Interviewer: The target is a DUF2789 domain-containing protein, or possibly one domain of it: MFEQQPTLQLLFQQLGLAAEAEAMEEFVTTHQLAQNVYLADAPFWSASQREFLQHRCDQDDEWAIIVDELNELLHTDAQYPLS

The starting design is a 94-residue minibinder: SNRMRREIRRMFDFLKTGRFQPRIARFHIIKLAEFARQGYVEEVLEGADRVIEMWERKIERMREAGEPEETIRRAEELLEELEELRRVVEEKLR

Modelled complex:
């Protein structure tokens, strides 16, 4: 049995989110965070989703990299605000 | 480092998948530009060349197969972003 490499899609699956390509795109588009709100502090997570994200960040492994990517993806509107 | 090279490869592998996710794809291109600015110029140029060539061939096959116009347009937009990434990296960092 081979361990799966962490990917954004696998992260969505582990969080219990729809992980099809269009679903991931829609989630990122509709769940943008204010600049000062870290991913794990976002209000839309369940307690178990939040705990999973915090745990993966604390492990400082390849999962932490993917979690950081999701955090950055959810802040692209804050980085490039439109009038 | 070998970790950063693996990250660069992973991001180009995502861009090869053919699944159109314009916001997520743009994020990957932005991150690849950041890797080039950190000194991974040749890795980013080599990866961009491979993915550009792959998408050029894939778009040709999509047209021959009669794929929907919207699908082809989305692939062309990704190709344009990849070409811009390559151009900027080559001009400014090489």
């Amino acid at each position: 049995m081979f361990e799966q490499q962490p990917t954004l899609q696998l992260l969505f699956q582990q969080l219990g989110l729809a992980a099809e390509a269009e679903a991931m795109e829609e989630f990122v588009t509709t769940h943008q965070l204010a600049q000062n709100v870290y991913l794990a502090d976002a209000p839309f997570w369940s307690a178990s989703q939040r705990e999973f994200l915090q745990h993966r960040c604390d492990q400082d492994d390849e999962w932490a990299i993917i979690v950081d990517e999701l955090n950055e993806l959810l802040h692209t509107d804050a980085q490039y605000p439109l009038s | 480092s070998n970790r950063m090279r693996r990250e660069i490869r992973r991001m180009f592998d995502f861009l090869k998948t053919g699944r159109f996710q314009p916001r997520i794809a743009r994020f990957h291109i932005i991150k690849l530009a950041e890797f080039a600015r950190q000194g991974y110029v040749e890795e980013v140029l080599e990866g961009a060349d491979r993915v550009i060539e792959m998408w050029e061939r894939k778009i040709e096959r999509m047209r021959e197969a009669g794929e929907p116009e919207e699908t082809i347009r989305r692939a062309e937009e990704l190709l344009e972003e990849l070409e811009e990434l390559r151009r900027v990296v080559e001009e400014k960092l090489r």

How does it sit on the target?

Designer: The structures and the changes in binding are all predictions, not measurements. On the binder's second helix, I24 nestles among target L8, M24, V28 and L73, while F27 lies against target E69, E72 and L73. Binder R6, R10, R23 and K31 form salt bridges with target E62, E69, D77 and E72, respectively.

Interviewer: The first round is Q21V/F27V. Is the predicted effect on affinity positive, negative or null?

Designer: Strongly negative, so the start remains the reference, the best design so far. Binder Q21, in a loop, rested on target A21 and E25, but the variant has no reliable pose. Valine probably cannot cover the surface that binder F27 did, though either swap could be responsible.

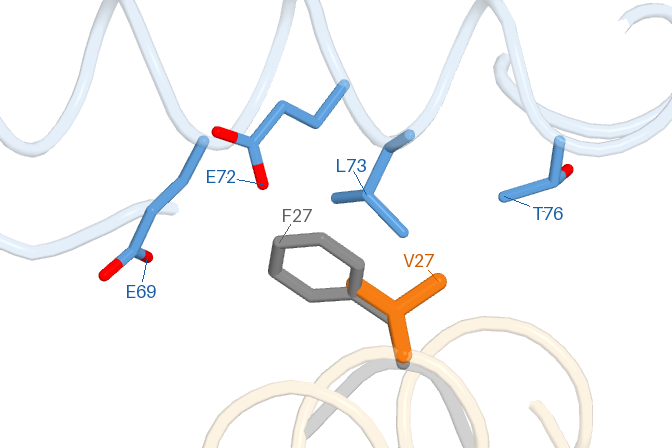
F27V, overlaid on the earlier pose, with the old side chain gray, the new one orange, and target E69, E72, L73 and T76 blue. In every panel, a dashed line is a polar contact in that particular model; the text counts only contacts that most of the models share.

Interviewer: If E7D/R23W were the only difference, would predicted binding stay the same?

Designer: No, it would fall sharply, with no dependable placement. Binder E7 touched target I65 and sat near the like-charged E69. Binder R23 paired with target D77 and hydrogen-bonded to Q32 and T76. Tryptophan is unlikely to preserve that network, but its effect isn't isolated.

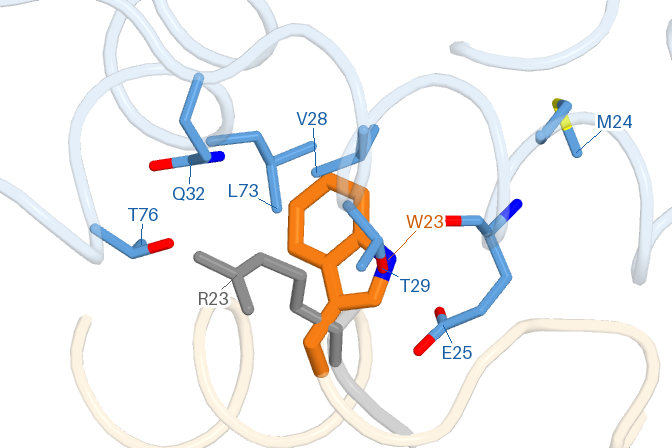
R23W on the earlier pose, with target E25, V28, Q32 and T76.

Interviewer: Is modelled binding lower or higher after R6K/M11H?

Designer: Much lower, and the pose is uncertain. On the binder's first helix, R6 paired with target E62, and M11 grazed target E69. Lysine keeps the charge with less reach, and histidine may pack poorly, so either could contribute.

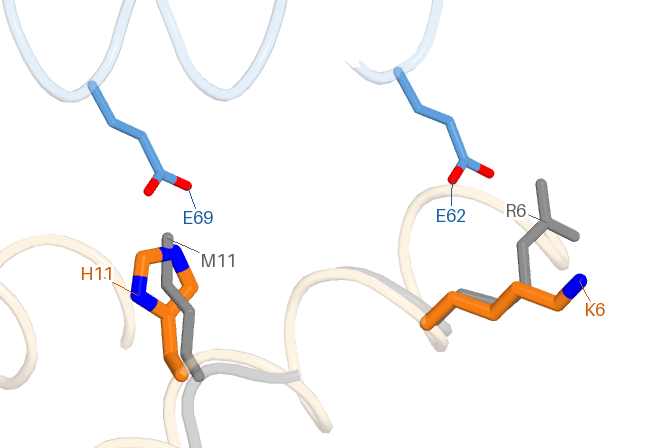
R6K/M11H on the earlier pose, with target E62 and E69.

Interviewer: Is E80R expected to make the binder less effective?

Designer: Yes, far less, leaving no trustworthy pose. Binder E80, on the fourth helix, has no consistent contact with the target, so the interface doesn't explain the cost of reversing its charge.

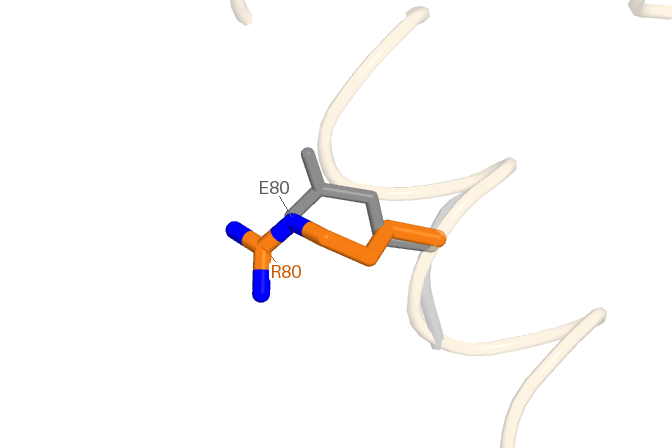
E80R on the earlier pose, with no target residue close enough to draw.

Interviewer: What is the computed effect of R3P/R23E on affinity?

Designer: Strongly negative, with no clear placement. Binder R3 leaned on target I65, and proline may disturb its helix. Glutamate at binder position 23 would face target D77 with a repelling charge. The two effects can't be separated here.

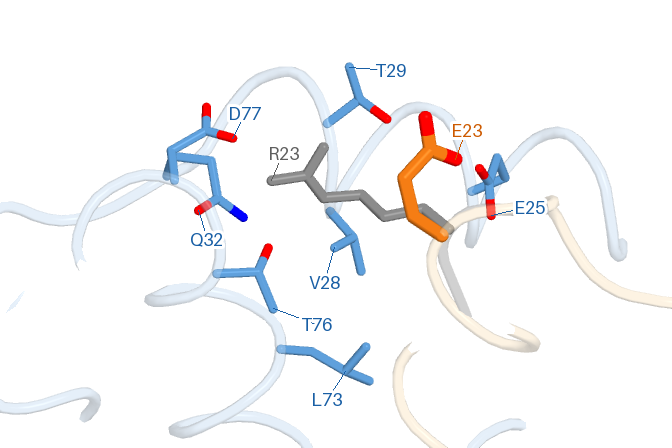
R23E on the earlier pose, with target Q32, T76 and D77.

Interviewer: With R23N alone, would predicted binding hold steady?

Designer: No, it would drop steeply, again without a reliable pose. This isolates binder R23. Asparagine is shorter and neutral, so it probably gives up both the salt bridge to target D77 and the packing along V28, T29 and Q32.

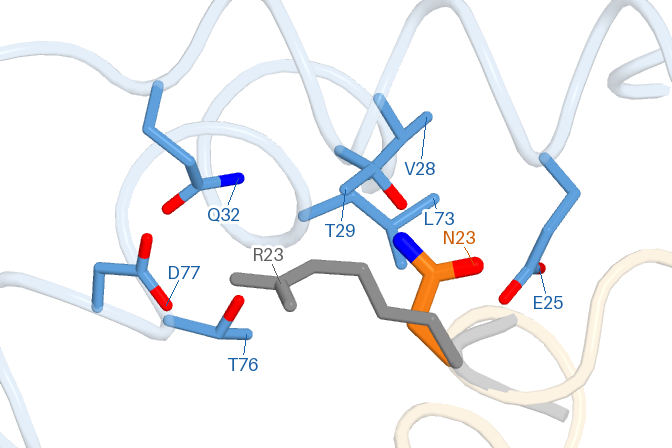
R23N on the earlier pose, with target V28, T29, Q32 and D77.

Interviewer: Does P22Y/H28Y leave modelled binding lower or higher?

Designer: Higher, and this becomes the reference. Binder H28 only brushed target E69, whereas Y28 lies against it and forms a hydrogen bond, plausibly thanks to its longer reach. Binder Y22 touches target E25 less than proline did, so the contacts point toward Y28 without proving it.

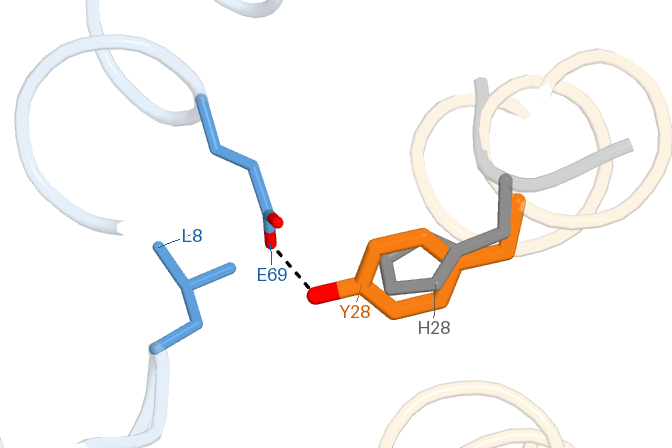
H28Y with target L8 and E69.

Interviewer: Does R3F weaken the binder in the predictions?

Designer: Yes, greatly, and no convincing pose remains. Binder R3 lay against target I65 in the starting design. Phenylalanine removes a flexible, positive side chain facing an acidic target, which may matter, but that contact alone hardly explains so large a loss.

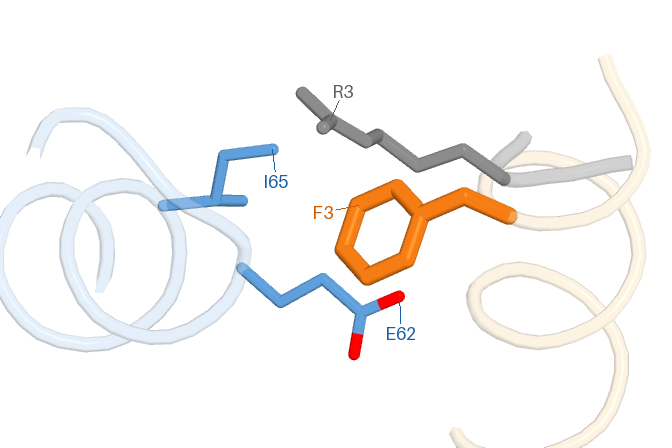
R3F on the earlier pose, with target E62 and I65.

Interviewer: Is Y28H positive, negative or neutral for predicted affinity?

Designer: Negative, so Y28 stays. Histidine loses the hydrogen bond and most of the contact with target E69. Elsewhere, binder R10 leaves target T7, while binder R19, Q21 and R23 gain contacts that apparently don't compensate. With binder Y22 unchanged, this round shows that Y28 itself contributes.

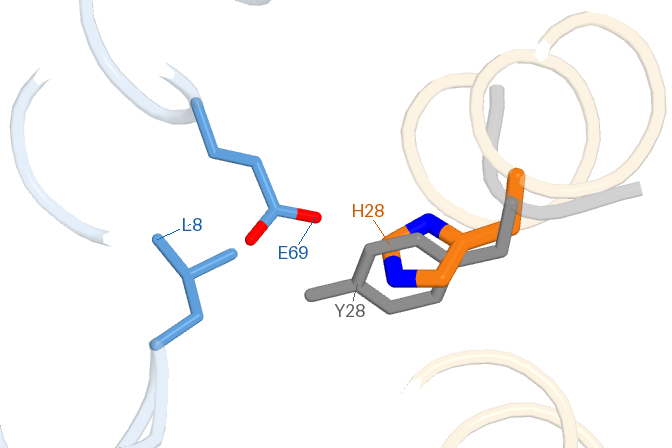
Y28H with target L8 and E69.

Interviewer: If only R10M changed, would computed binding be the same?

Designer: No, it would decrease. Binder R10 stretches across target Q5, T7 and I66 and pairs with E69. Methionine keeps only the I66 contact, and binder F27 also slips off target E69. A hydrophobic chain seems insufficient without the charged tip.

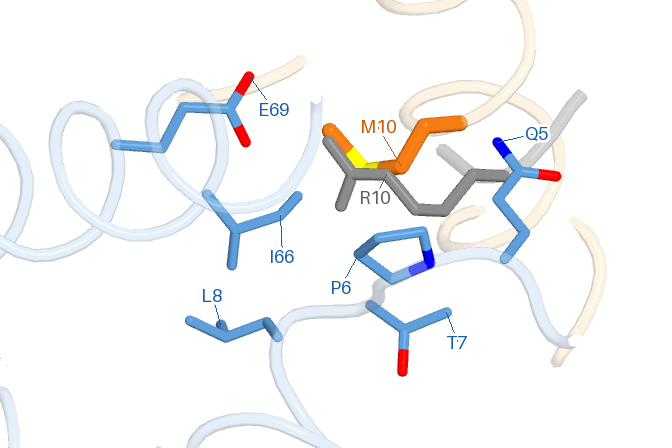
R10M with target Q5, T7, I66 and E69.

Interviewer: Is binding predicted to be lower or higher with Q21D/Y28K?

Designer: Far lower, with the placement unresolved. In the reference, binder Q21 rests on target E22 and E25, which could repel aspartate. Lysine might pair with target E69, but it sacrifices the useful tyrosine. Neither swap can take the blame alone.

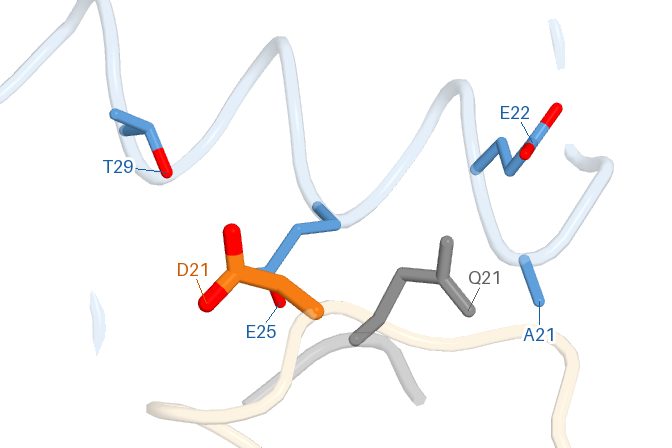
Q21D on the earlier pose, with target A21, E22 and E25.

Interviewer: Does I30R make the modelled binder less effective?

Designer: No, more effective, and it becomes the reference. Binder I30, on the second helix, had no lasting target contact. Arginine reaches target Y80, probably helping by extending the interface onto that aromatic loop residue. Binder R19 also picks up target A21, and binder R23 target T29.

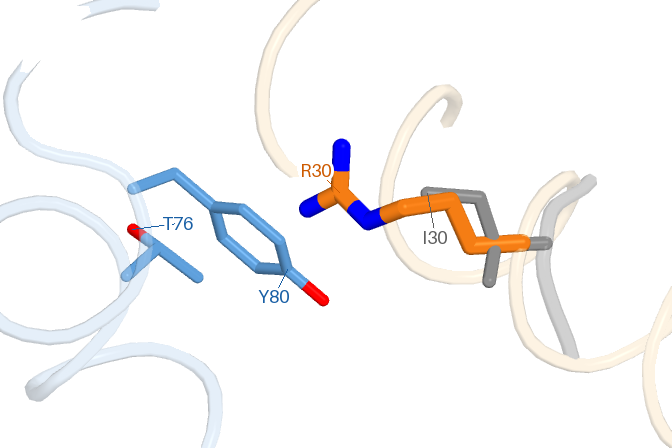
I30R with target T76 and Y80.

Interviewer: What effect is R19M expected to have on affinity?

Designer: A positive one, so it carries forward. Binder R19, in the loop, touched target A21, while methionine makes no persistent target contact. The contacts don't account for this gain.

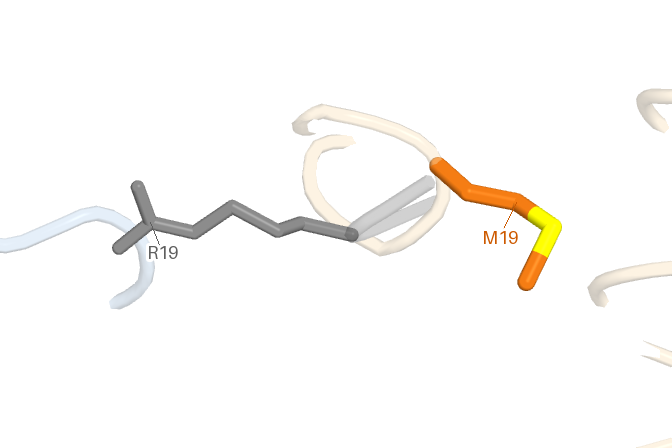
R19M, with the old binder laid onto the new pose and no target residue close enough to draw.

Interviewer: Would G18A/Q21A/Y22P leave predicted binding unchanged?

Designer: No, it would increase, making this the reference. Binder A18 now grazes target A21. Binder A21 rests on target A21 and E25, but loses glutamine's hydrogen bond to the target backbone. The restored binder P22 presses against target E25, replacing tyrosine's backbone hydrogen bond. Binder F14 and F20 gain contacts with target M24 and E22, respectively. The loop region may fit better, though no single swap earns the credit.

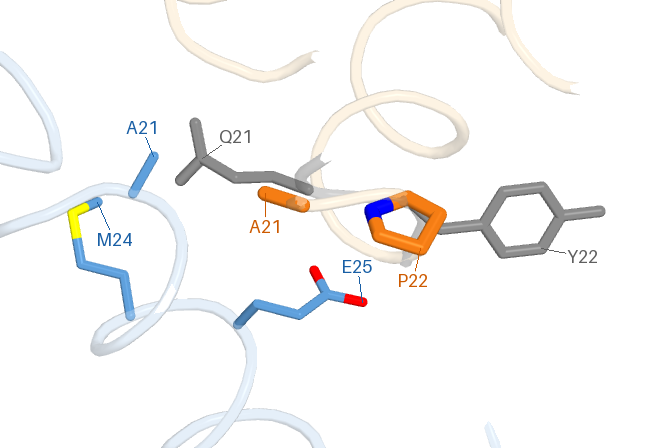
Q21A/Y22P with target A21, M24 and E25.

Interviewer: After M11R/R23S, is computed binding lower or higher?

Designer: Much lower. Binder R11 gains a salt bridge to target E69, which methionine only skimmed. Binder S23 hydrogen-bonds to target E25 but loses arginine's contacts with V28, T29 and D77. Given R23N, that loss is the likelier cause, although R11 isn't tested alone.

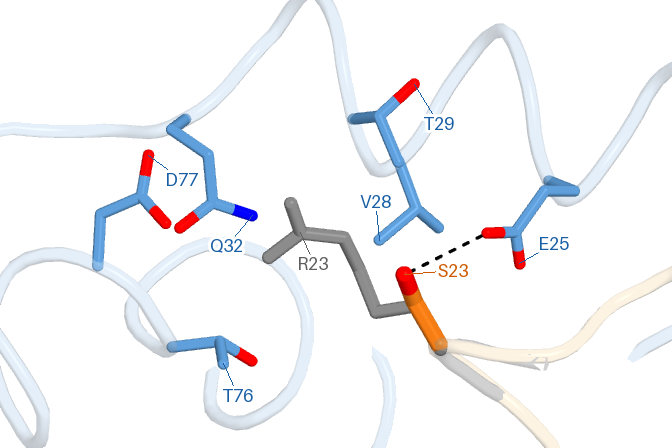
R23S with target E25, V28, T29 and D77.

Interviewer: Is I24A predicted to make binding less effective?

Designer: Yes, so the reference stands. The binder's backbone still hydrogen-bonds to target E25, but alanine no longer reaches target L8, M24, V28 or L73, presumably leaving that hydrophobic patch underfilled. A hydrogen bond gained between binder R23 and target T76 doesn't make up for it.

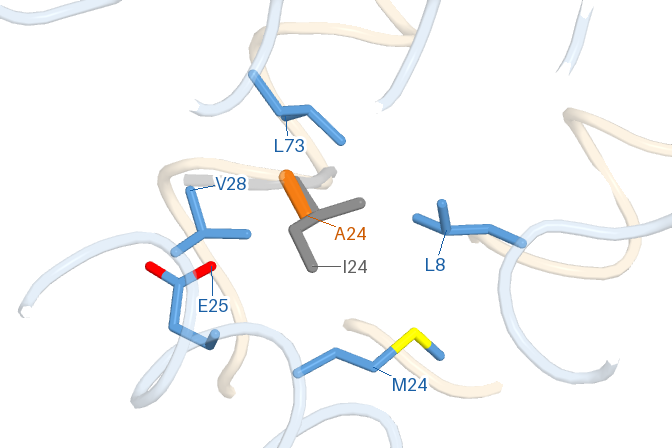
I24A with target L8, M24, E25, V28 and L73.

Interviewer: Which design comes out best overall?

Designer: The one that differs from the start by G18A/R19M/Q21A/H28Y/I30R: SNRMRREIRRMFDFLKTAMFAPRIARFYIRKLAEFARQGYVEEVLEGADRVIEMWERKIERMREAGEPEETIRRAEELLEELEELRRVVEEKLR

Its predicted binding is far better than the start's, and its interface is modelled with confidence.

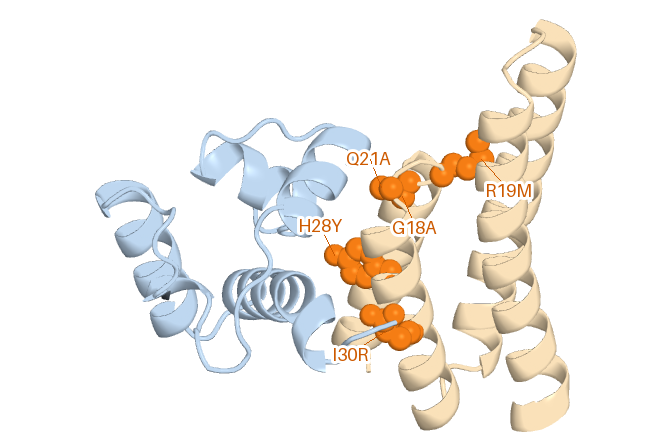
The final complex, with the target pale blue, the binder pale orange, and side chains that differ from the start as orange spheres.

Interviewer: So what does this target want from a binder?

Designer: The predictions favor hydrophobic packing surrounded by long, positive side chains. On the binder, that means a bulky aliphatic I24 in the hydrophobic patch, an aromatic F27 beside it, and Y28 hydrogen-bonding to target E69. Binder R23 and R10 pair with target D77 and E69, while binder R30 reaches target Y80. Binder R6 and K31 add salt bridges, though, like F27, neither is tested alone.

Around the binder's loop, the predictions favor M19 and the combination of A18, A21 and P22. They disfavor replacing R23, shrinking I24, removing the charge of R10 or giving up Y28. Binder R3 and E80 are also best kept, even though their contacts offer little explanation.